The target is UPF0235 protein DSZ28_01075 from Gammaproteobacteria, possibly a single domain of it: MTSLRIKVVPGASRSEIAGWLNDRLKVRVAAVPENGKANRAVEDLLSKALGISSRQVHITAGTQSPRKTVEIEGLSLLDIKNQLGANNT

The starting design is an 88-residue minibinder: MTKKQLKQLKKGLKAIKKLKEEDYEDALEMYRSRMSKKEIKEFKKEWDKAALEIVQAQVNHVLENGKPMTKEEIDDGFDKFAEGFIAQ

This is the structural model for those sequences.
């Protein structure tokens, strides 16, 4: 199980992985922040980008903050960086 | 300032320039619905002032530590500015 720190920009024009702030992954989601929609959009974006089940991706901290912690099952941090880093240039 | 420190400062200043531009666009997307047209114009002016303050902090950080603030630390500085502006 890997803890990934993220920064979320809700209400963006489209959902995308936007790159890294050192060890914090920046993500943009088109969903609005209300009613947990941005959080679900983040989990869906990450699971799709990593090729894993949405059940393997859980926001565990920062539910009302742009700075969140996500627990990811089945991938190391190196695996996550390799899979996401090249696609965000 | 030593030659090594100057090289580190140049890297840190490049990071601030990049994040100033990227984080401004993201802050507008996050907060434009909560600001009037006049507040958006003031936000732009105050954002540029905040960037200069972060440049000063970068200079001090390199002098004290021999290495620049990370991208995460710079991003946090811009986020704190934006949150403070919106809260008033």
């Amino acid at each position: 199980m890997t803890s990934l720190r993220i920064k979320v920009v809700p209400g963006a024009s489209r959902s995308e992985i936007a790159g890294w702030l050192n060890d914090r992954l920046k993500v943009r989601v088109a969903a609005v922040p209300e009613n947990g929609k941005a959080n679900r959009a983040v989990e869906d974006l990450l699971s799709k980008a990593l090729g894993i089940s949405s059940r393997q991706v859980h926001i565990t901290a920062g539910t009302q903050s742009p700075r969140k912690t996500v627990e990811i099952e089945g991938l190391s941090l190196l695996d996550i960086k390799n899979q996401l880093g090249a696609n965000n240039t | 300032m030593t030659k090594k420190q100057l090289k580190q400062l140049k890297k840190g200043l490049k990071a601030i320039k990049k994040l100033k531009e990227e984080d401004y666009e993201d802050a507008l997307e996050m907060y434009r619905s909560r600001m009037s047209k006049k507040e958006i114009k003031e936000f732009k002016k105050e954002w540029d002032k905040a960037a200069l303050e972060i440049v000063q902090a970068q200079v001090n950080h390199v002098l004290e530590n021999g290495k620049p603030m990370t991208k995460e630390e710079i991003d946090d500085g811009f986020d704190k500015f934006a949150e403070g502006f919106i809260a008033q």

The site spans target strands carrying basic residues (R5, K7, R24, K26, R28, R67) and nonpolar ones (V9, P10, L21), plus loops around A12, N22 and P66. The binder faces it with helices 1 and 3. All structures and outcomes here are computed, and none is measured. Mutations are always in the binder, and each mutant is made from and compared with the reference, the best design so far.

## Mutant 1

Following D23->Y/D75->Y, predicted binding is much weaker. In the reference, D23 forms a salt bridge with target K26, while D75 pairs with target K7 and R67 and lies against L21. With the tyrosines, the binder finds no reliable placement. Bulky neutral rings probably make poor substitutes for carboxylates here.

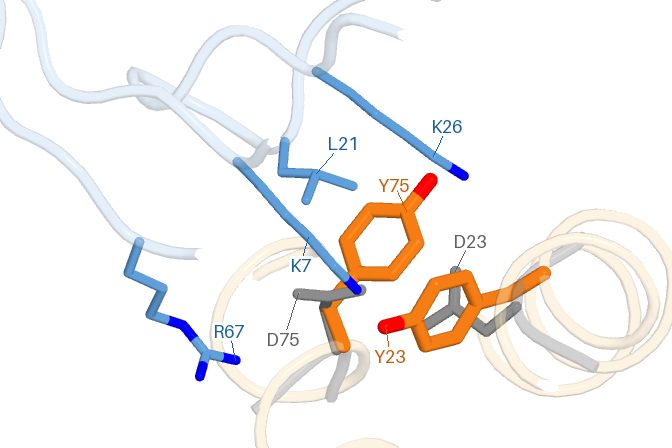
D23->Y/D75->Y laid onto the earlier pose near target K7, L21, K26 and R67, with old side chains gray, new ones orange and target residues blue. Dashes in these pictures mark polar contacts in a single prediction; the description keeps to bonds found in a majority of the models.

## Mutant 2

With L19->I/D23->N, the binder is predicted to grip the target less well. L19 only grazes target L21, and I19 has no lasting contact. N23 keeps aspartate's shape without its charge and trades the salt bridge to target K26 for glancing contact with K7 and K26, the likelier cause.

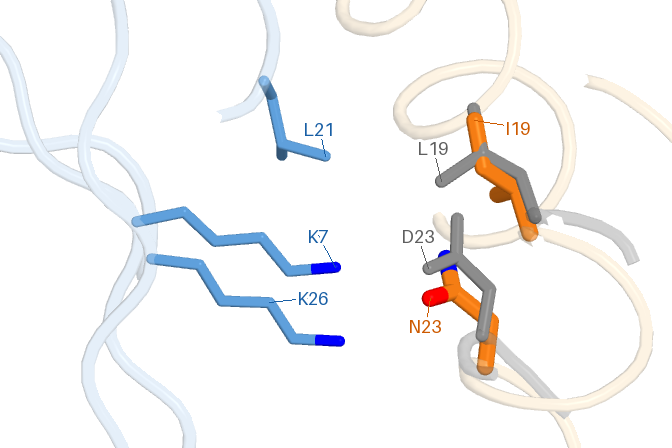
L19->I/D23->N with target K7, L21 and K26.

## Mutant 3

The K71->L/E72->D/D76->E mutant is expected to gain affinity, and becomes the reference. L71 keeps lysine's contact with target L21 and the backbone hydrogen bond to N22, while removing a positive charge near a basic surface. D72 retains the salt bridges to target R5 and R24, adds one to R67 and also meets L21. E76 still rests on target R67 but loses its salt bridge. The better-connected D72 may explain the gain, though no mutation is tested alone.

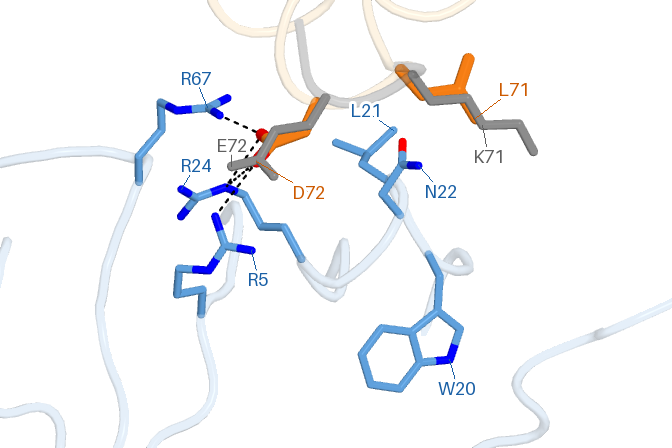
K71->L/E72->D with target R5, W20, L21, N22, R24 and R67.

## Mutant 4

D72->Y/D75->E/E76->A gives a far looser predicted binder, in a different pose. Y72 leaves the arginines that held D72 for a patch including target V8, P10, P33 and S65. E75 keeps the salt bridge to target K7 but not R67, and A76 leaves R67 to brush V9 and P10. The new contacts apparently cannot replace the lost charge network.

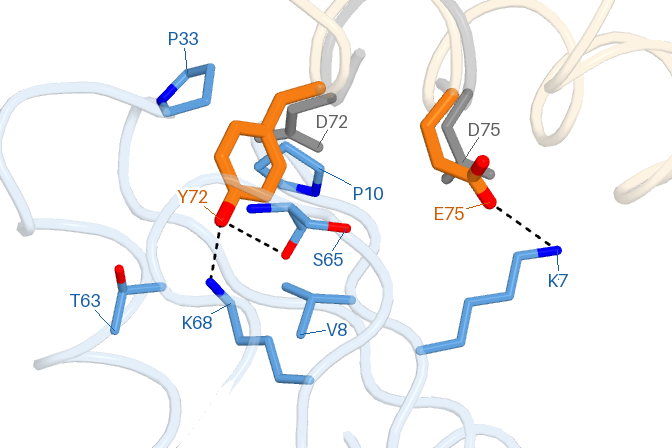
D72->Y/D75->E, with the old binder laid onto the new pose, near target K7, V8, P10, P33, T63, S65 and K68.

## Mutant 5

For E29->L/E39->Q, the prediction is enhanced binding, and both mutations carry forward. E29 rests only on target A12, whereas L29 covers V9, G11 and A12, a patch suited to a nonpolar side chain. Nearby, binder D26 settles against target R28, and M30 moves from target P10 to K7. Position 39 stays off the interface, so the leucine is the more plausible source of the gain.

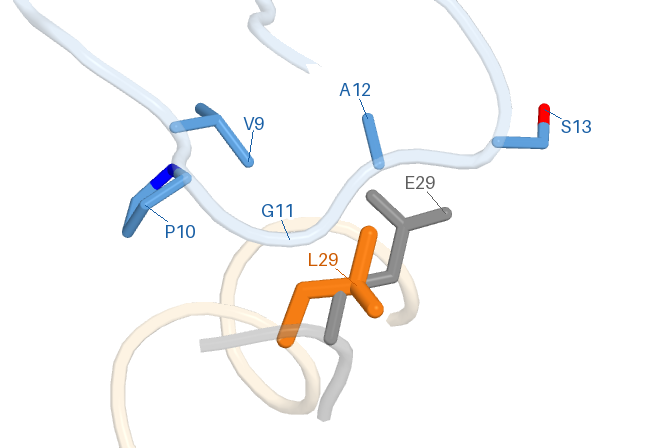
E29->L with target V9, P10, G11, A12 and S13.

## Mutant 6

With D26->E/D75->E/D79->Q in place, the modelled hold loosens sharply and no dependable pose emerges. In the reference, D26 pairs with target K26 and R28, and D75 and D79 both pair with K7 and R67. The glutamates keep the charge but lengthen the reach, while glutamine removes it, so geometry, charge or both may be responsible.

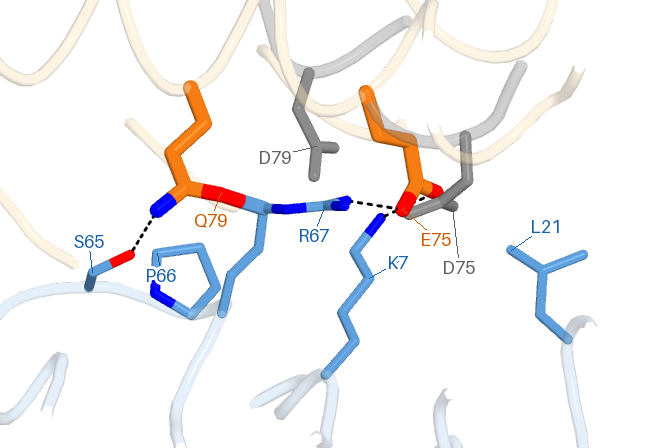
D75->E/D79->Q with target K7, L21, S65, P66 and R67.

## Mutant 7

Following L6->K/E21->K/L52->I, the complex shows improved predicted binding, making this the reference. None of these binder positions has a steady contact before or after. Elsewhere, M30 returns from target K7 to P10, D79 settles against target R67, and D26 lies less closely on target R28. These small shifts do not clearly explain the gain.

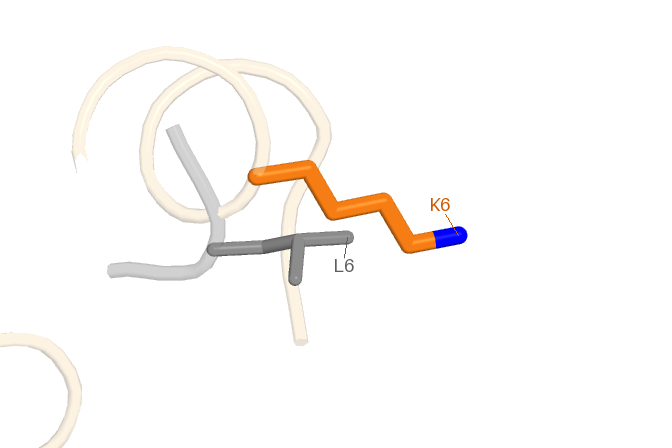
L6->K, with no target residue close enough to be drawn.

## Mutant 8

With H61->S/T70->S/D72->N, the predicted grip is weaker. Position 61 is away from the interface, and S70 only skims target N22, where threonine sat against it. N72 keeps the contacts with target L21 and N22, but offers just hydrogen bonds to R24 and R67 and loses R5. This suggests that the charge of D72 matters as well as its shape.

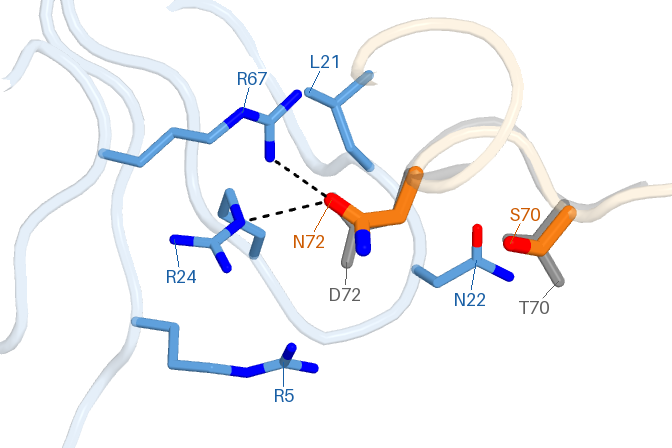
T70->S/D72->N with target R5, L21, N22, R24 and R67.

## Mutant 9

The E22->W/L71->I/D79->E mutant is predicted to lose much of its affinity. E22 hardly reaches target K26, while W22 lies against W20, L21 and K26. However, the β-branched I71 largely lets go of target L21 and N22, and E79 keeps the salt bridge to R67 but not K7. Binder L29, T70 and D72 also lose packing. The tryptophan's added surface seems not to offset the loosening around helix 3.

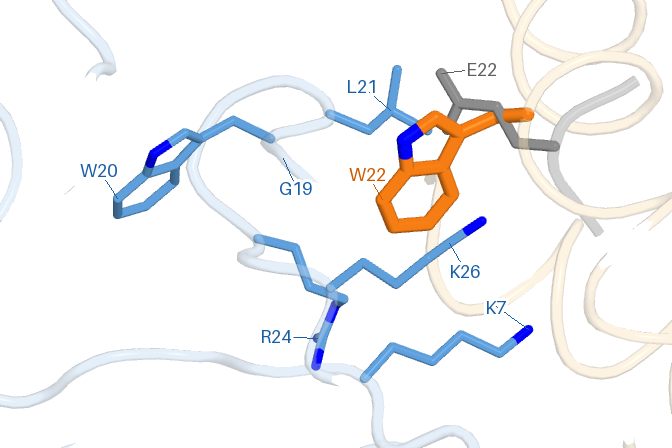
E22->W, with the old binder laid onto the new pose, near target K7, G19, W20, L21, R24 and K26.

## Mutant 10

D26->F/M30->E yields a much looser binder in the prediction, with no trustworthy pose. D26 had paired with target K26 and R28, and M30 had nestled against V9, P10 and P66. The mutations put a nonpolar ring by the charges and a charge by the nonpolar patch, both likely mismatches.

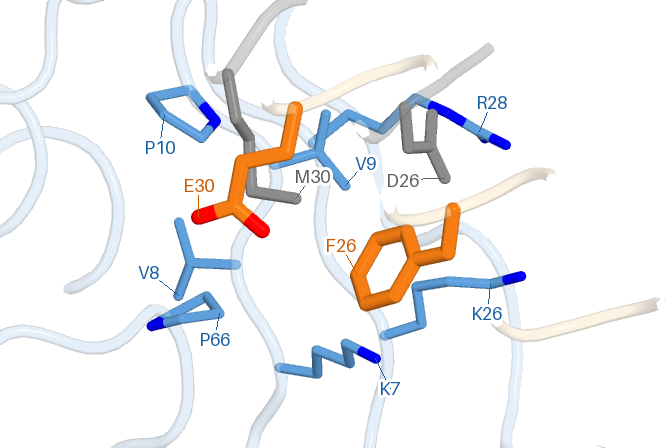
D26->F/M30->E with target K7, V8, V9, P10, K26, R28 and P66.

## Mutant 11

For L29->Q/D79->W/E83->K, the computed result is greatly reduced binding, and the binder's position is uncertain. Glutamine replaces the leucine on target V9 and A12, and tryptophan removes the carboxylate serving K7 and R67. E83 only fringes target S65 and P66, but lysine there adds positive charge near a basic site. Any of these could contribute.

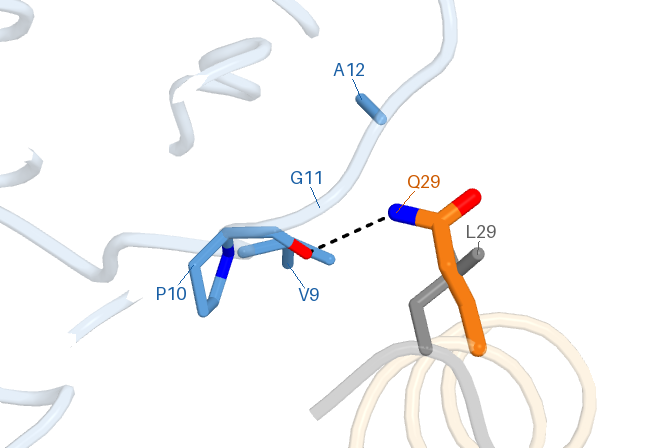
L29->Q with target V9, P10, G11 and A12.

## Mutant 12

When D26->G/D72->I/D79->Q is present, the hold is expected to slacken greatly. G26 merely brushes target P10, I72 rests on L21 and N22, and Q79 lies against R67, all without their former salt bridges. The pose shifts, and binder L29 and M30 leave target V9. Binder E22 picks up target K26 and R28, which evidently falls short of compensating.

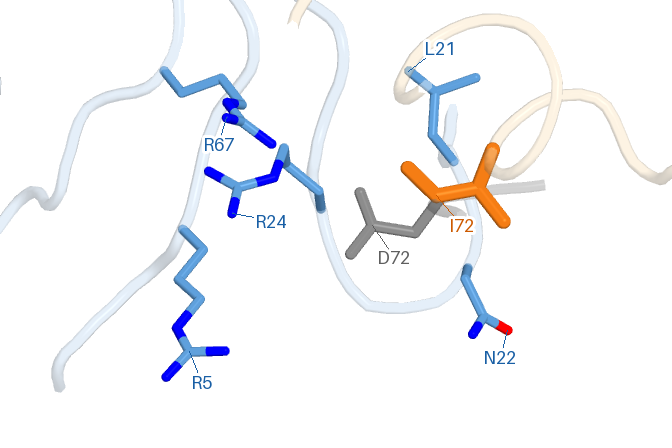
D72->I with target R5, L21, N22, R24 and R67.

## Mutant 13

Following L71->H/D79->S/E83->D, predicted binding is impaired. H71 preserves leucine's contacts with target L21 and N22, and D83 moves against target S65. The short, neutral S79 scarcely reaches target K7 and R67, so its lost salt bridges are the most evident explanation.

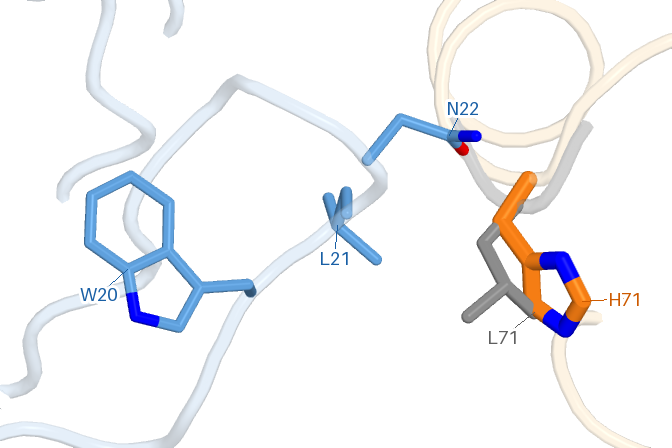
L71->H with target W20, L21 and N22.

## Mutant 14

With M30->F/D72->W/E83->F, the modelled grip is far worse, and no convincing complex forms. A rigid ring replaces the flexible methionine on target V9, P10 and P66, and another replaces the marginal E83. Tryptophan takes aspartate's place among target R5, R24 and R67, where lost charge and crowding are both plausible.

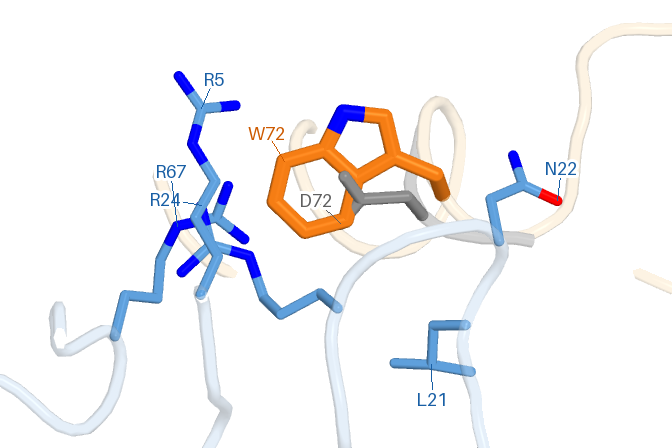
D72->W with target R5, L21, N22, R24 and R67.

## Mutant 15

The D26->N/E76->D mutant is expected to lose affinity heavily. N26 stays on target V9 but forfeits the salt bridges to K26 and R28, and binder L29 slips off target A12. This happens although D76 regains its salt bridge to target R67 and binder E22 pairs with target K26. The missing charge at 26 is the main suspect.

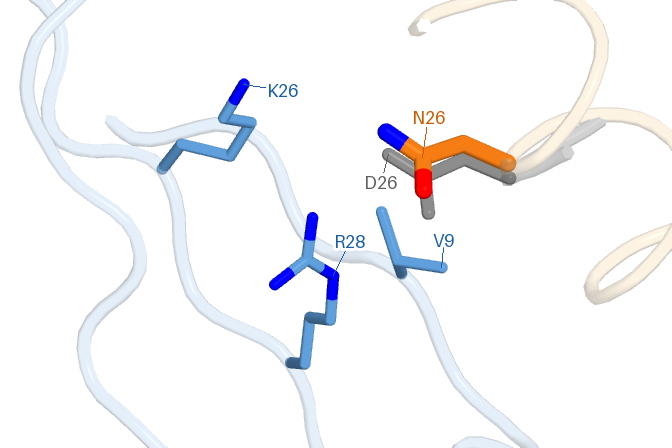
D26->N with target V9, K26 and R28.

## Mutant 16

D26->N/M30->L produces a much weaker predicted binder. N26 touches target V9 and P10, again without salt bridges. L30 meets target P33 instead of V9, P10 and P66, and binder L29 slides from V9 and A12 to P10. The asparagine shared with mutant 15 points to position 26, though L30 may add to the loss.

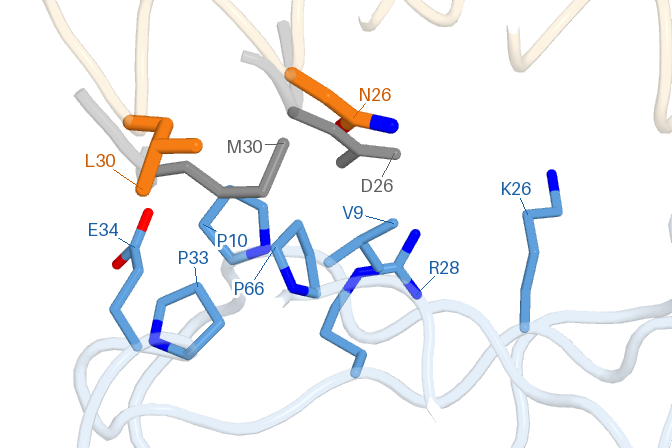
D26->N/M30->L with target V9, P10, K26, R28, P33, E34 and P66.

## What this target wants

The best design is mutant 7, which carries L6->K/E21->K/E29->L/E39->Q/L52->I/K71->L/E72->D/D76->E. It has a confidently modelled interface and far better predicted binding than the start.

Its sequence is: MTKKQKKQLKKGLKAIKKLKKEDYEDALLMYRSRMSKKQIKEFKKEWDKAAIEIVQAQVNHVLENGKPMTLDEIDEGFDKFAEGFIAQ

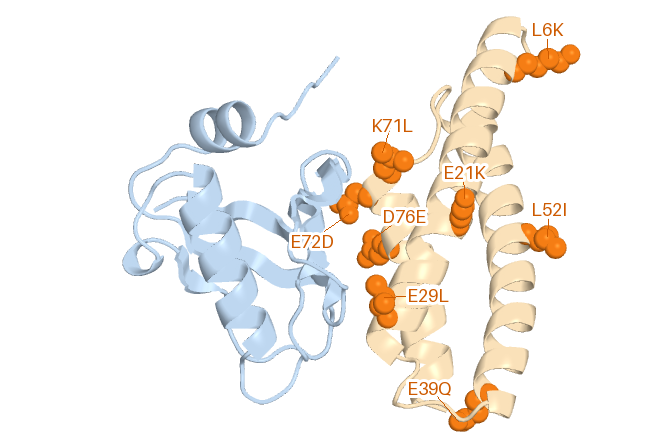
The whole final complex, with the target pale blue, the binder pale orange and side chains that differ from the start as orange spheres.

The predictions favor short acidic side chains facing the target's basic residues: binder D26 at K26 and R28, D72 among R5, R24 and R67, and D75 and D79 at K7 and R67. Every mutant that replaces one of these aspartates fares worse, as do those replacing D23, though always alongside other mutations.

They also favor moderately sized nonpolar side chains beside the charges: binder L29 on target V9 and A12, M30 on V9, P10 and P66, and L71 on L21. Binder T70 and the backbone at 71 and 72 hold target N22, while E76 rests on R67.

The changes the predictions disfavor are neutralizing the aspartates, lengthening them to glutamate or swapping them for aromatic rings, and making 29 or 30 polar. Extra contact area does not appear to repay the loss of a well-placed salt bridge.